User: A loop tryptophan stands out in this site on ribosomal RNA large subunit methyltransferase H from Alphaproteobacteria. How does my 64-residue minibinder meet it?

Target: MRLLIAAVGKLRDAPEAALSADYIERAANAGRQIGFKSVDIVEVEAKPSGDSRGEAGALFRATPDDARKILLDERGAEWTSRQLAEKLARWRDDGLPCATFWIGGADGVSQSVKDNADEKLAFGRQTWPHRLVRVMIAEQVYRALTILCRTPYHRD

Starting binder: SSEMVEFFVKRGREDPALRAYFIWMMREVQSDDEEKFSDLKEAFPELSREEIKAAAKEVYEELQ

A model of the two together, with the target as the first chain:
């Protein structure tokens, strides 16, 4: 199964970009031994920038067919790291080709993105800035894969 | 502010990469960086500027 994070907006030289890339690389290395072919992050933009309909289209175009689509949204469900790991393992075992995590821009996502999501996930009840959400989901994907590998990283 | 401190300290102790990033962020907040203050204010809207700065100092000290 492929894991993809599709995020609206470029972080450029921000420290969050470097940190997210590090977790994605660590996650990709862990995932290959346990049936995850790749872990990647892609940045998408609308033209013009900030157009919510264009951002929705960009997220959809970046998303593989038949992907499980997880929207990162403060009103979503709070998954534990073990629950995320269990879902990824179940989707892998069911033969799902991809799981894609959607991160909206600074102003959030259009209703079409919300309506097309298969799952909605929150990191607590806080509203996190989109670049911190990017760091957090990259770390959580890595953490979930370490649980599946039984690598000593996650503690309950 | 204990919720903010608990979150960043717990996560920063679990991974050296997060620790380094959180130390840097908390230093920026203590130095009145508006972007990093704004990020934390958005996440913890109930906290005052003074409460966020105090929590940032505590996180910084705990992660040293």
């Amino acid at each position: 199964m492929r894991l993809l994070i599709a995020a609206v907006g470029k972080l450029r030289d921000a420290p969050e970009a470097a940190l997210s890339a590090d977790y994605i690389e660590r996650a990709a290395n862990a995932g290959r031994q346990i049936g995850f072919k790749s872990v990647d992050i892609v940045e998408v933009e609308a033209k013009p920038s900030g157009d919510s309909r264009g951002e929705a289209g960009a997220l959809f175009r970046a998303t593989p067919d038949d992907a499980r689509k997880i929207l990162l949204d403060e009103r979503g469900a709070e998954w534990t790291s073990r629950q995320l790991a269990e879902k990824l393992a179940r989707w892998r075992d069911d033969g799902l080709p991809c799981a894609t995590f959607w991160i909206g821009g600074a102003d959030g996502v259009s209703q079409s993105v919300k309506d097309n999501a298969d799952e909605k996930l929150a990191f607590g009840r806080q509203t996190w800035p989109h670049r911190l959400v990017r760091v957090m989901i990259a770390e959580q994907v890595y953490r979930a894969l370490t649980i599946l590998c039984r690598t000593p990283y996650h503690r309950d | 502010s204990s919720e903010m401190v608990e979150f960043f300290v717990k996560r920063g102790r679990e991974d050296p990469a997060l620790r380094a990033y959180f130390i840097w962020m908390m230093r920026e907040v203590q130095s009145d960086d508006e972007e990093k203050f704004s990020d934390l204010k958005e996440a913890f809207p109930e906290l005052s500027r003074e409460e966020i700065k105090a929590a940032a100092k505590e996180v910084y000290e705990e992660l040293q």

Model: The structures and binding effects discussed here are all computed, with no measurement behind them. That tryptophan, target W128, lies against binder F7 and F8 in helix 1, A43 in helix 3 and F44 in the following loop. Binder helix 2 covers target P15, E16, L19 and Y23, while acidic binder residues pair with the target arginines R26, R131 and R143. Each variant is compared with the baseline, meaning the best design so far.

User: Comment on whether Q30M favours or disfavours binding.

Model: It is predicted to favour binding. Neither glutamine nor methionine keeps in touch with the target from this helix 2 position. Binder E3 gains a salt bridge to target R125 elsewhere, but no local contact explains the improvement. Q30M joins the baseline.

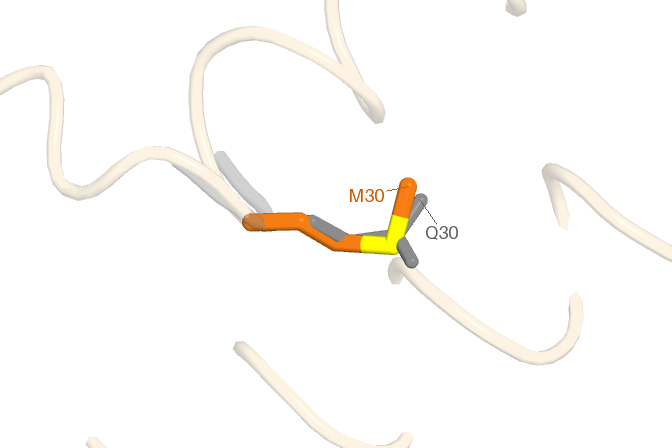
Q30M, with the old side chain gray and the new one orange; target residues, blue in close-ups, are too distant to appear here. Here and below, any dashes link polar atoms that lie close in one sampled model; the discussion ignores those that don't recur across predictions.

User: Does D15S undermine what the baseline already does well?

Model: Yes, it undermines predicted binding. Binder D15, in the loop before helix 2, rests against target Y23 and Y153, hydrogen-bonds to Y153 and forms a salt bridge with R26. Serine offers just a hydrogen bond to Y23, and binder E14 loses its bridge to target R143. A shorter, neutral side chain seems a poor substitute, and D15 stays.

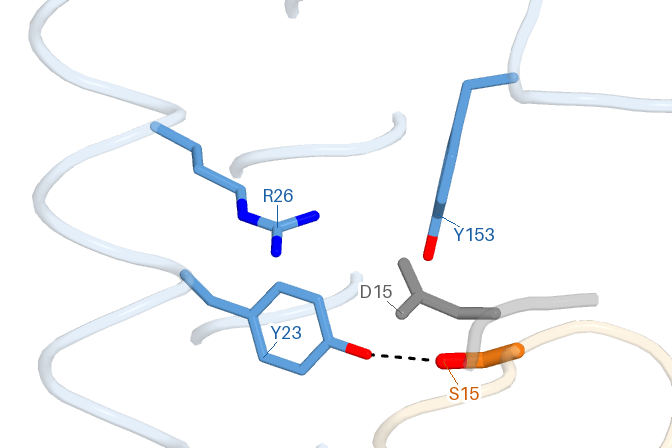
D15S beside target Y23, R26 and Y153.

User: Would the F7Y variant be expected to bind less well than the baseline?

Model: No, better binding is expected. Either ring lies against target W128 from helix 1. Elsewhere, binder E42 gains contact with target P129, while binder E3 loses its bridge to target R125. Tyrosine preserves the aromatic packing, though the contacts don't show why its hydroxyl helps. The baseline becomes Q30M+F7Y.

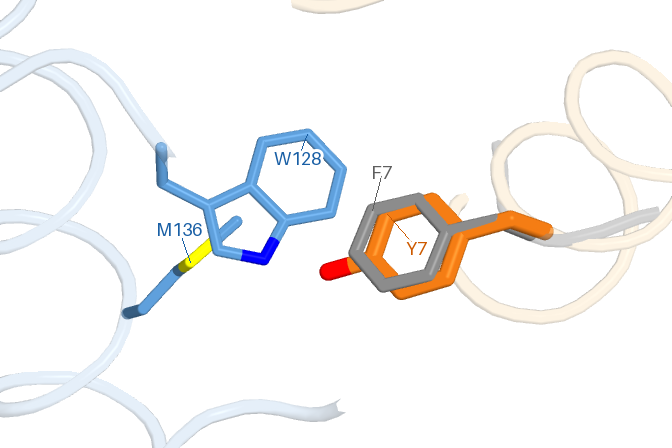
F7Y with target W128 and M136.

User: My colleague thinks the E14Q variant is predicted to bind more poorly than the baseline. Is that true?

Model: Yes, the prediction agrees with your colleague. Binder E14 in helix 1 forms a salt bridge with target R143, whereas glutamine only grazes target R143 and Y153. The two side chains are similar in size, so the lost charge is the likely cause. A hydrogen bond gained between binder D15 and target Y153 does not compensate, and E14 stays.

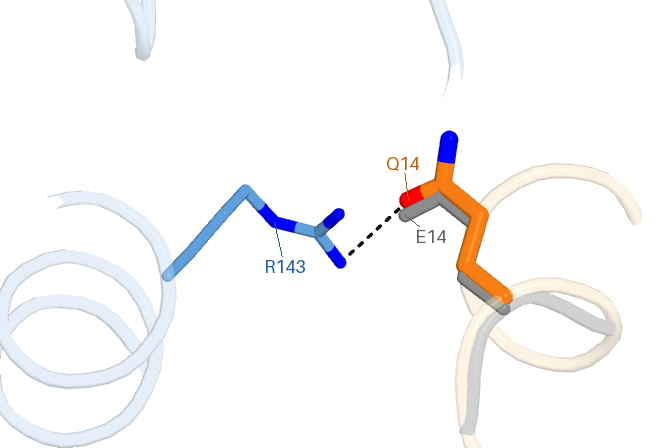
E14Q next to target R143.

User: With F7Y in place, does D15S strengthen the binder's hold?

Model: No, predicted binding gets far weaker. Here the aspartate hydrogen-bonds to target Y23, nestles against Y23 and Y153, and pairs with R26. The serine variant has no reliably modelled position on the target, so its contacts cannot be read. Losing the charge pair is a plausible cause, and the edit is dropped.

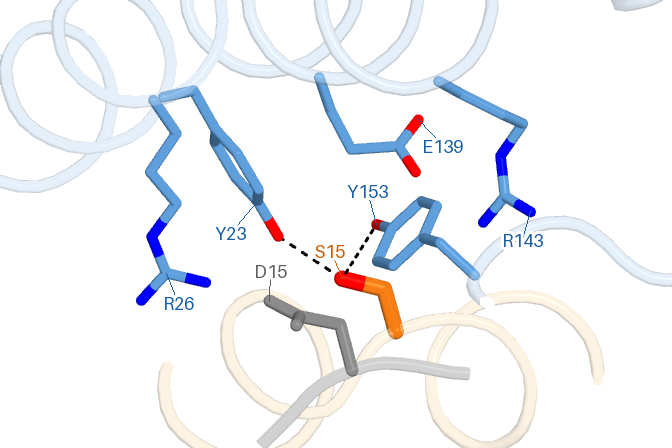
D15S among target Y23, R26, E139, R143 and Y153.

User: Is D15H deleterious to binding?

Model: Yes, it is predicted to be severely deleterious. No trustworthy bound arrangement emerges. Histidine is bulkier than aspartate and lacks its negative charge, so it probably cannot reproduce the pairing with target R26 beside the two tyrosines. The baseline keeps D15.

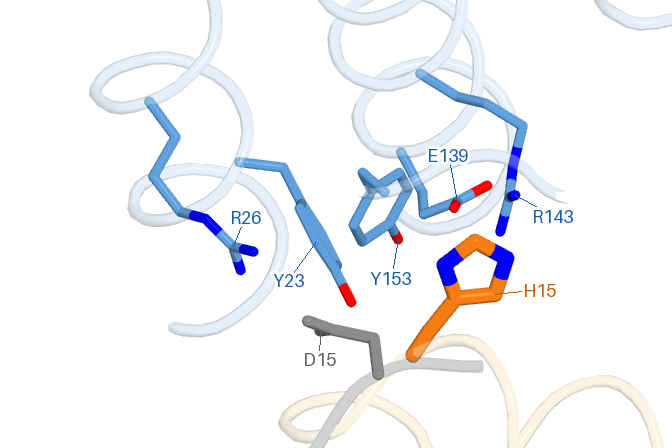
D15H laid onto the baseline's pose, near target Y23, R26 and Y153.

User: Does E35Y favour or disfavour binding?

Model: It disfavours binding in the prediction. Binder E35 in helix 3 lies along target R131 and forms a salt bridge with it. Tyrosine can stack against arginine in principle, but here it hardly makes contact, apparently giving up both packing and charge attraction. Binder D15 gains a hydrogen bond to target Y153, yet the edit is not kept.

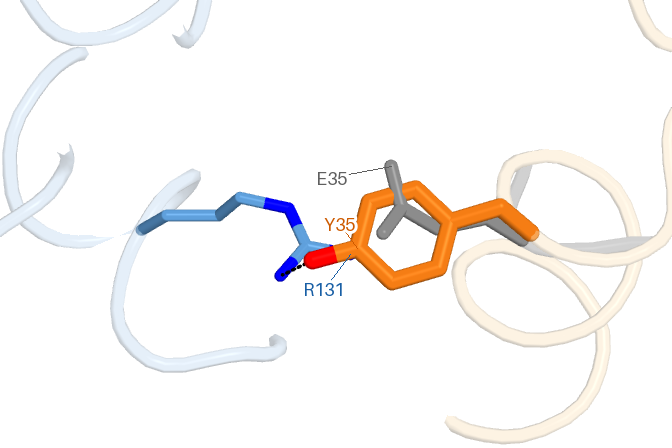
E35Y beside target R131.

User: Does Y21R undermine the baseline's grip?

Model: Yes, it is expected to undermine it badly. Binder Y21 in helix 2 fits against target E16, L19 and L132 and hydrogen-bonds to E16. The arginine variant cannot be placed with confidence. Although arginine could pair with a glutamate, the two leucines probably call for a ring's nonpolar face, so Y21 remains.

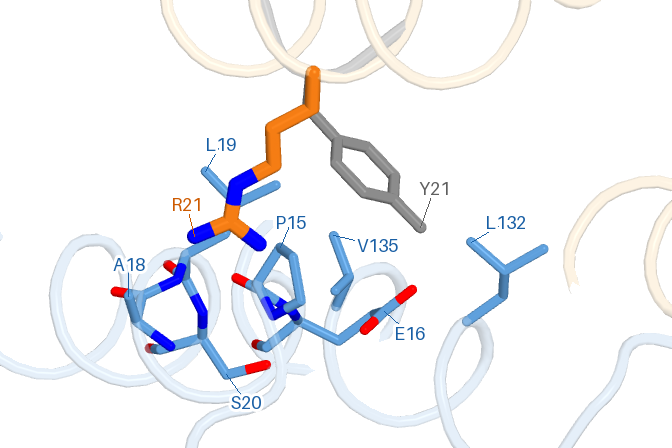
Y21R overlaid on the baseline's pose, with target residues including P15, E16, L19 and L132.

User: Is E35R expected to give weaker binding?

Model: Yes, weaker binding is predicted. The binder's salt bridge to target R131 gives way to two positive charges close together. The hydrogen bond from binder D15 to target Y153 appears again without rescuing the variant. Together with E35Y, this suggests that position 35 needs its acid, which the baseline retains.

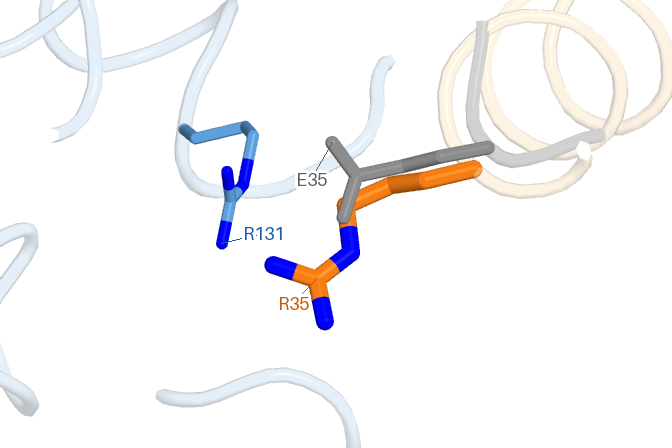
E35R beside target R131.

User: Is D39A predicted to give poorer binding, as my colleague thinks?

Model: Yes, predicted binding is much poorer. Binder D39 in helix 3 touches target P129 and sits near the like charge of target E16. Alanine keeps the proline contact and removes that apparent repulsion, but binder E42 parts from P129 and binder F44 from target Q126. The aspartate may help seat this stretch of the binder, and it stays.

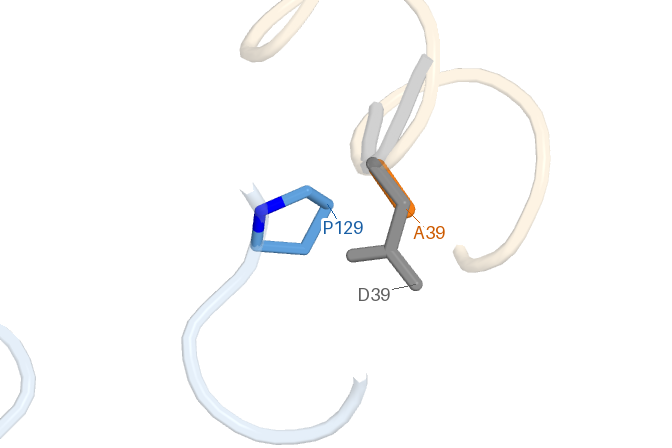
D39A with target P129.

User: Does E42Q strengthen how the binder holds the target?

Model: Yes, it strengthens modelled binding. Glutamate at this helix 3 position touches target P129, while glutamine reaches both T127 and P129. A neutral amide may settle more easily against this uncharged part of the target loop. The baseline is now Q30M+F7Y+E42Q.

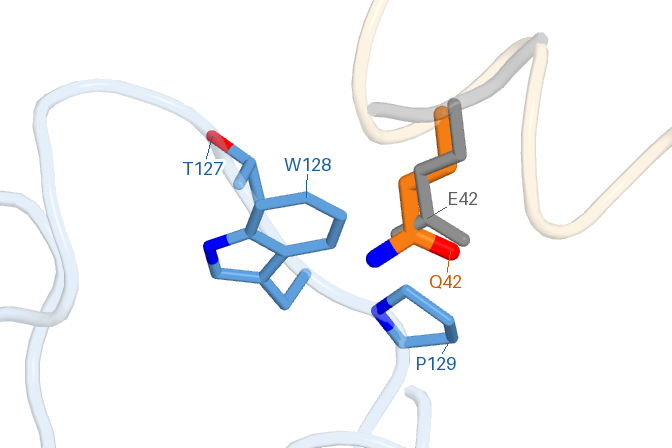
E42Q alongside target T127, W128 and P129.

User: Is E14Q deleterious on this new baseline?

Model: Yes, it is computed to be deleterious. Glutamine now rests against target R143, but cannot replace the glutamate's salt bridge. Binder L18 gains contact with target E139, and binder Q42 loses target T127. Touching the arginine appears to be worth less than matching its charge, so E14 is retained.

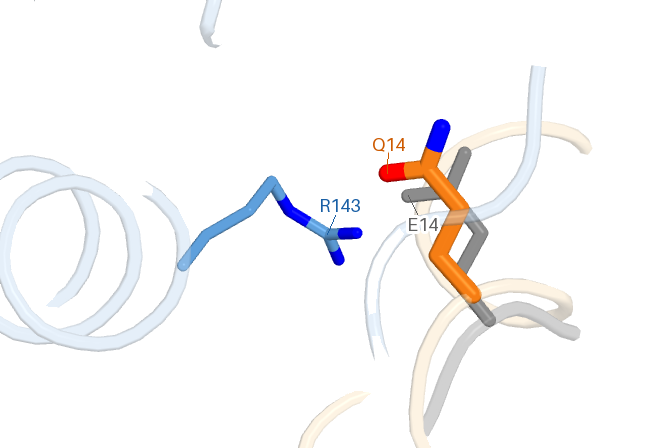
E14Q with target R143.

User: Comment on whether D15S favours or disfavours binding now that E42Q is present.

Model: It strongly disfavours predicted binding. Serine keeps the hydrogen bond to target Y23 but gives up the R26 salt bridge and the packing against Y23 and Y153. Binder L18 gains a backbone hydrogen bond to target Y23 and contact with E139, while binder Y21 loses target P15. Hydrogen bonding alone seems insufficient at position 15, and the baseline stands.

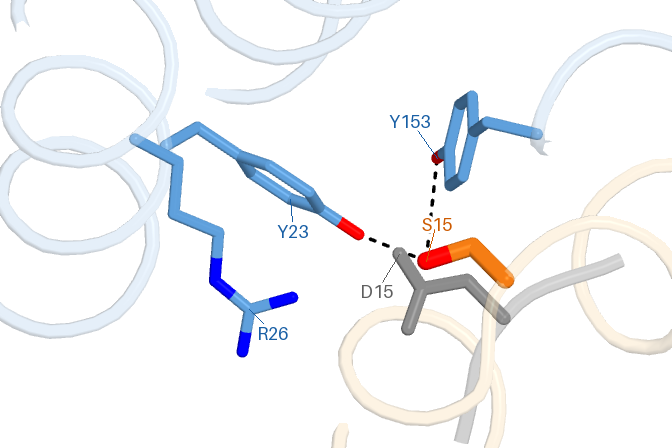
D15S with target Y23, R26 and Y153.

User: Does A17G undermine what the baseline does well?

Model: Yes, modelled binding suffers. Both alanine and glycine, early in helix 2, only brush target L19 and Y23. However, binder D15 loses its bridge to target R26 and sits near the like charge of target E139, which binder L18 now touches. Glycine's flexibility may loosen the helix and displace the neighbouring loop. Binder A17 stays.

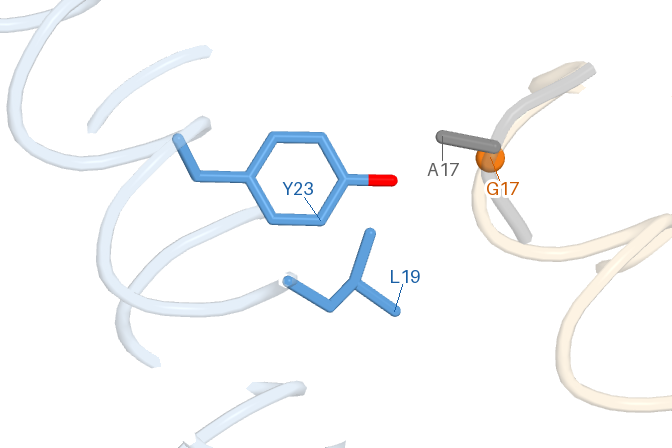
A17G near target L19 and Y23.

User: Would the D39A variant be expected to bind less well than the present baseline?

Model: Yes, far weaker binding is expected. In this baseline, binder D39 also forms a salt bridge with target R131. Alanine retains only the contact with target P129, and binder K36 loses its bridge to target E16. Because D39A also fares badly on the earlier baseline, where D39 lacks the R131 bridge, a broader role in positioning helix 3 seems likely. The edit is left out.

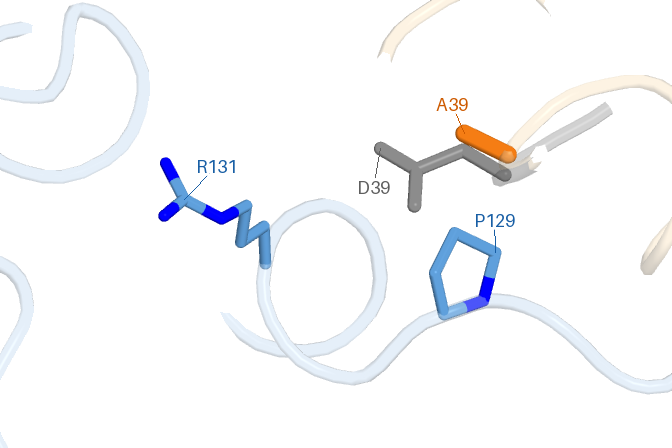
D39A with target P129 and R131.

User: My colleague suspects that the A20E variant is predicted to bind more poorly. What is your opinion?

Model: Predicted binding is comparable. Neither alanine nor glutamate makes lasting contact with the target from this helix 2 position, which may be why the added charge is tolerated. The baseline is unchanged.

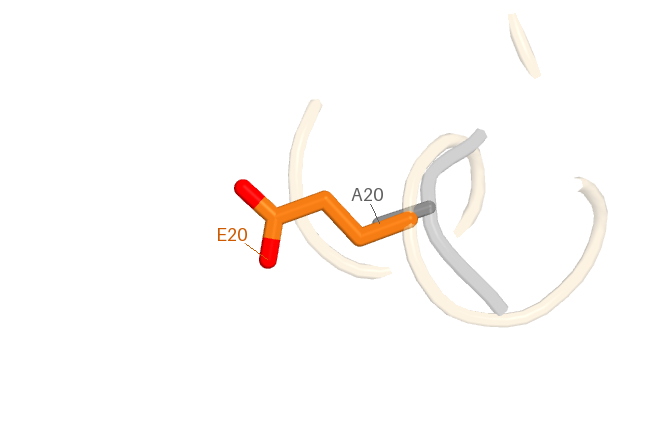
A20E, with no target residue near enough to be drawn.

User: Does A43H strengthen the binder's hold?

Model: No, binding is predicted to get much weaker. Binder A43 in helix 3 sets its methyl group against target W128. The histidine variant yields no dependable bound structure, so crowding of the tryptophan by the larger ring is only an inference. A43 stays.

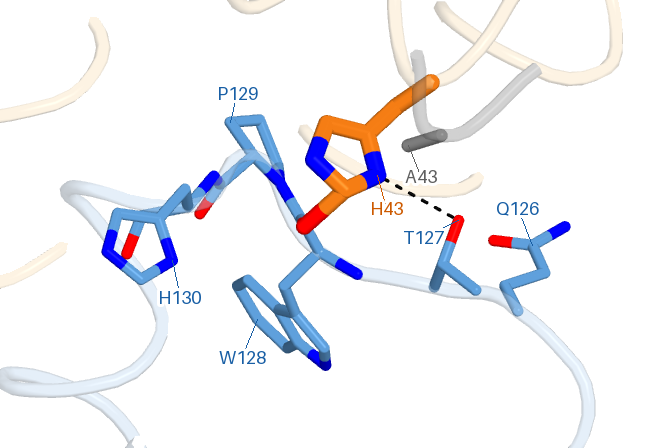
A43H laid onto the baseline's pose, beside target Q126, T127, W128, P129 and H130.

User: Which design comes out best overall?

Model: Q30M+F7Y+E42Q does. It is predicted to bind far better than the starting design, with a confidently modelled interface in which binder Y7 touches target M136 as well as W128.

Final binder: SSEMVEYFVKRGREDPALRAYFIWMMREVMSDDEEKFSDLKQAFPELSREEIKAAAKEVYEELQ

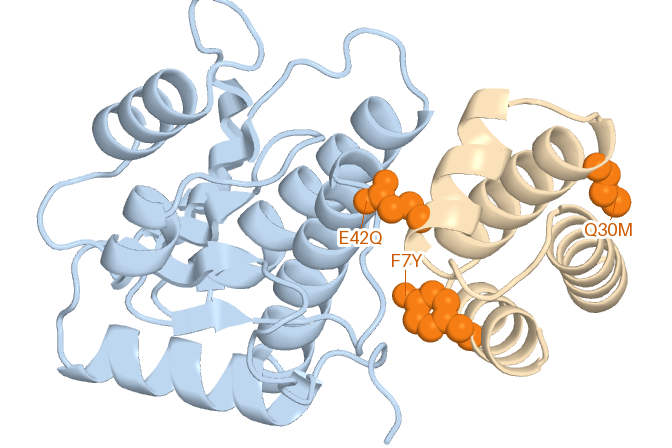
The whole final complex, with the target pale blue, the binder pale orange and the side chains changed by Q30M+F7Y+E42Q as orange spheres.

User: What does this target want from a binder?

Model: The predictions favour aromatic residues around target W128, with tyrosine preferred to phenylalanine at binder position 7, and a small side chain at 43. Binder F8 and F44 share that packing, though no variant tests them. Neutral glutamine at binder position 42 suits target T127 and P129, and tyrosine at 21 supplies both a ring for target L19 and L132 and a hydrogen bond to E16. Methionine at binder position 30 is favoured for reasons the contacts leave open.

They also favour acids facing the target's arginines: binder E14 for R143, D15 for R26, and E35 and D39 near R131. The largest predicted losses come at binder positions 15, 21, 39 and 43. On this evidence, avoid neutralising or reversing those acids, replacing binder Y21 with arginine, putting a bulky ring at 43, or introducing glycine at 17, close to the loop that carries D15.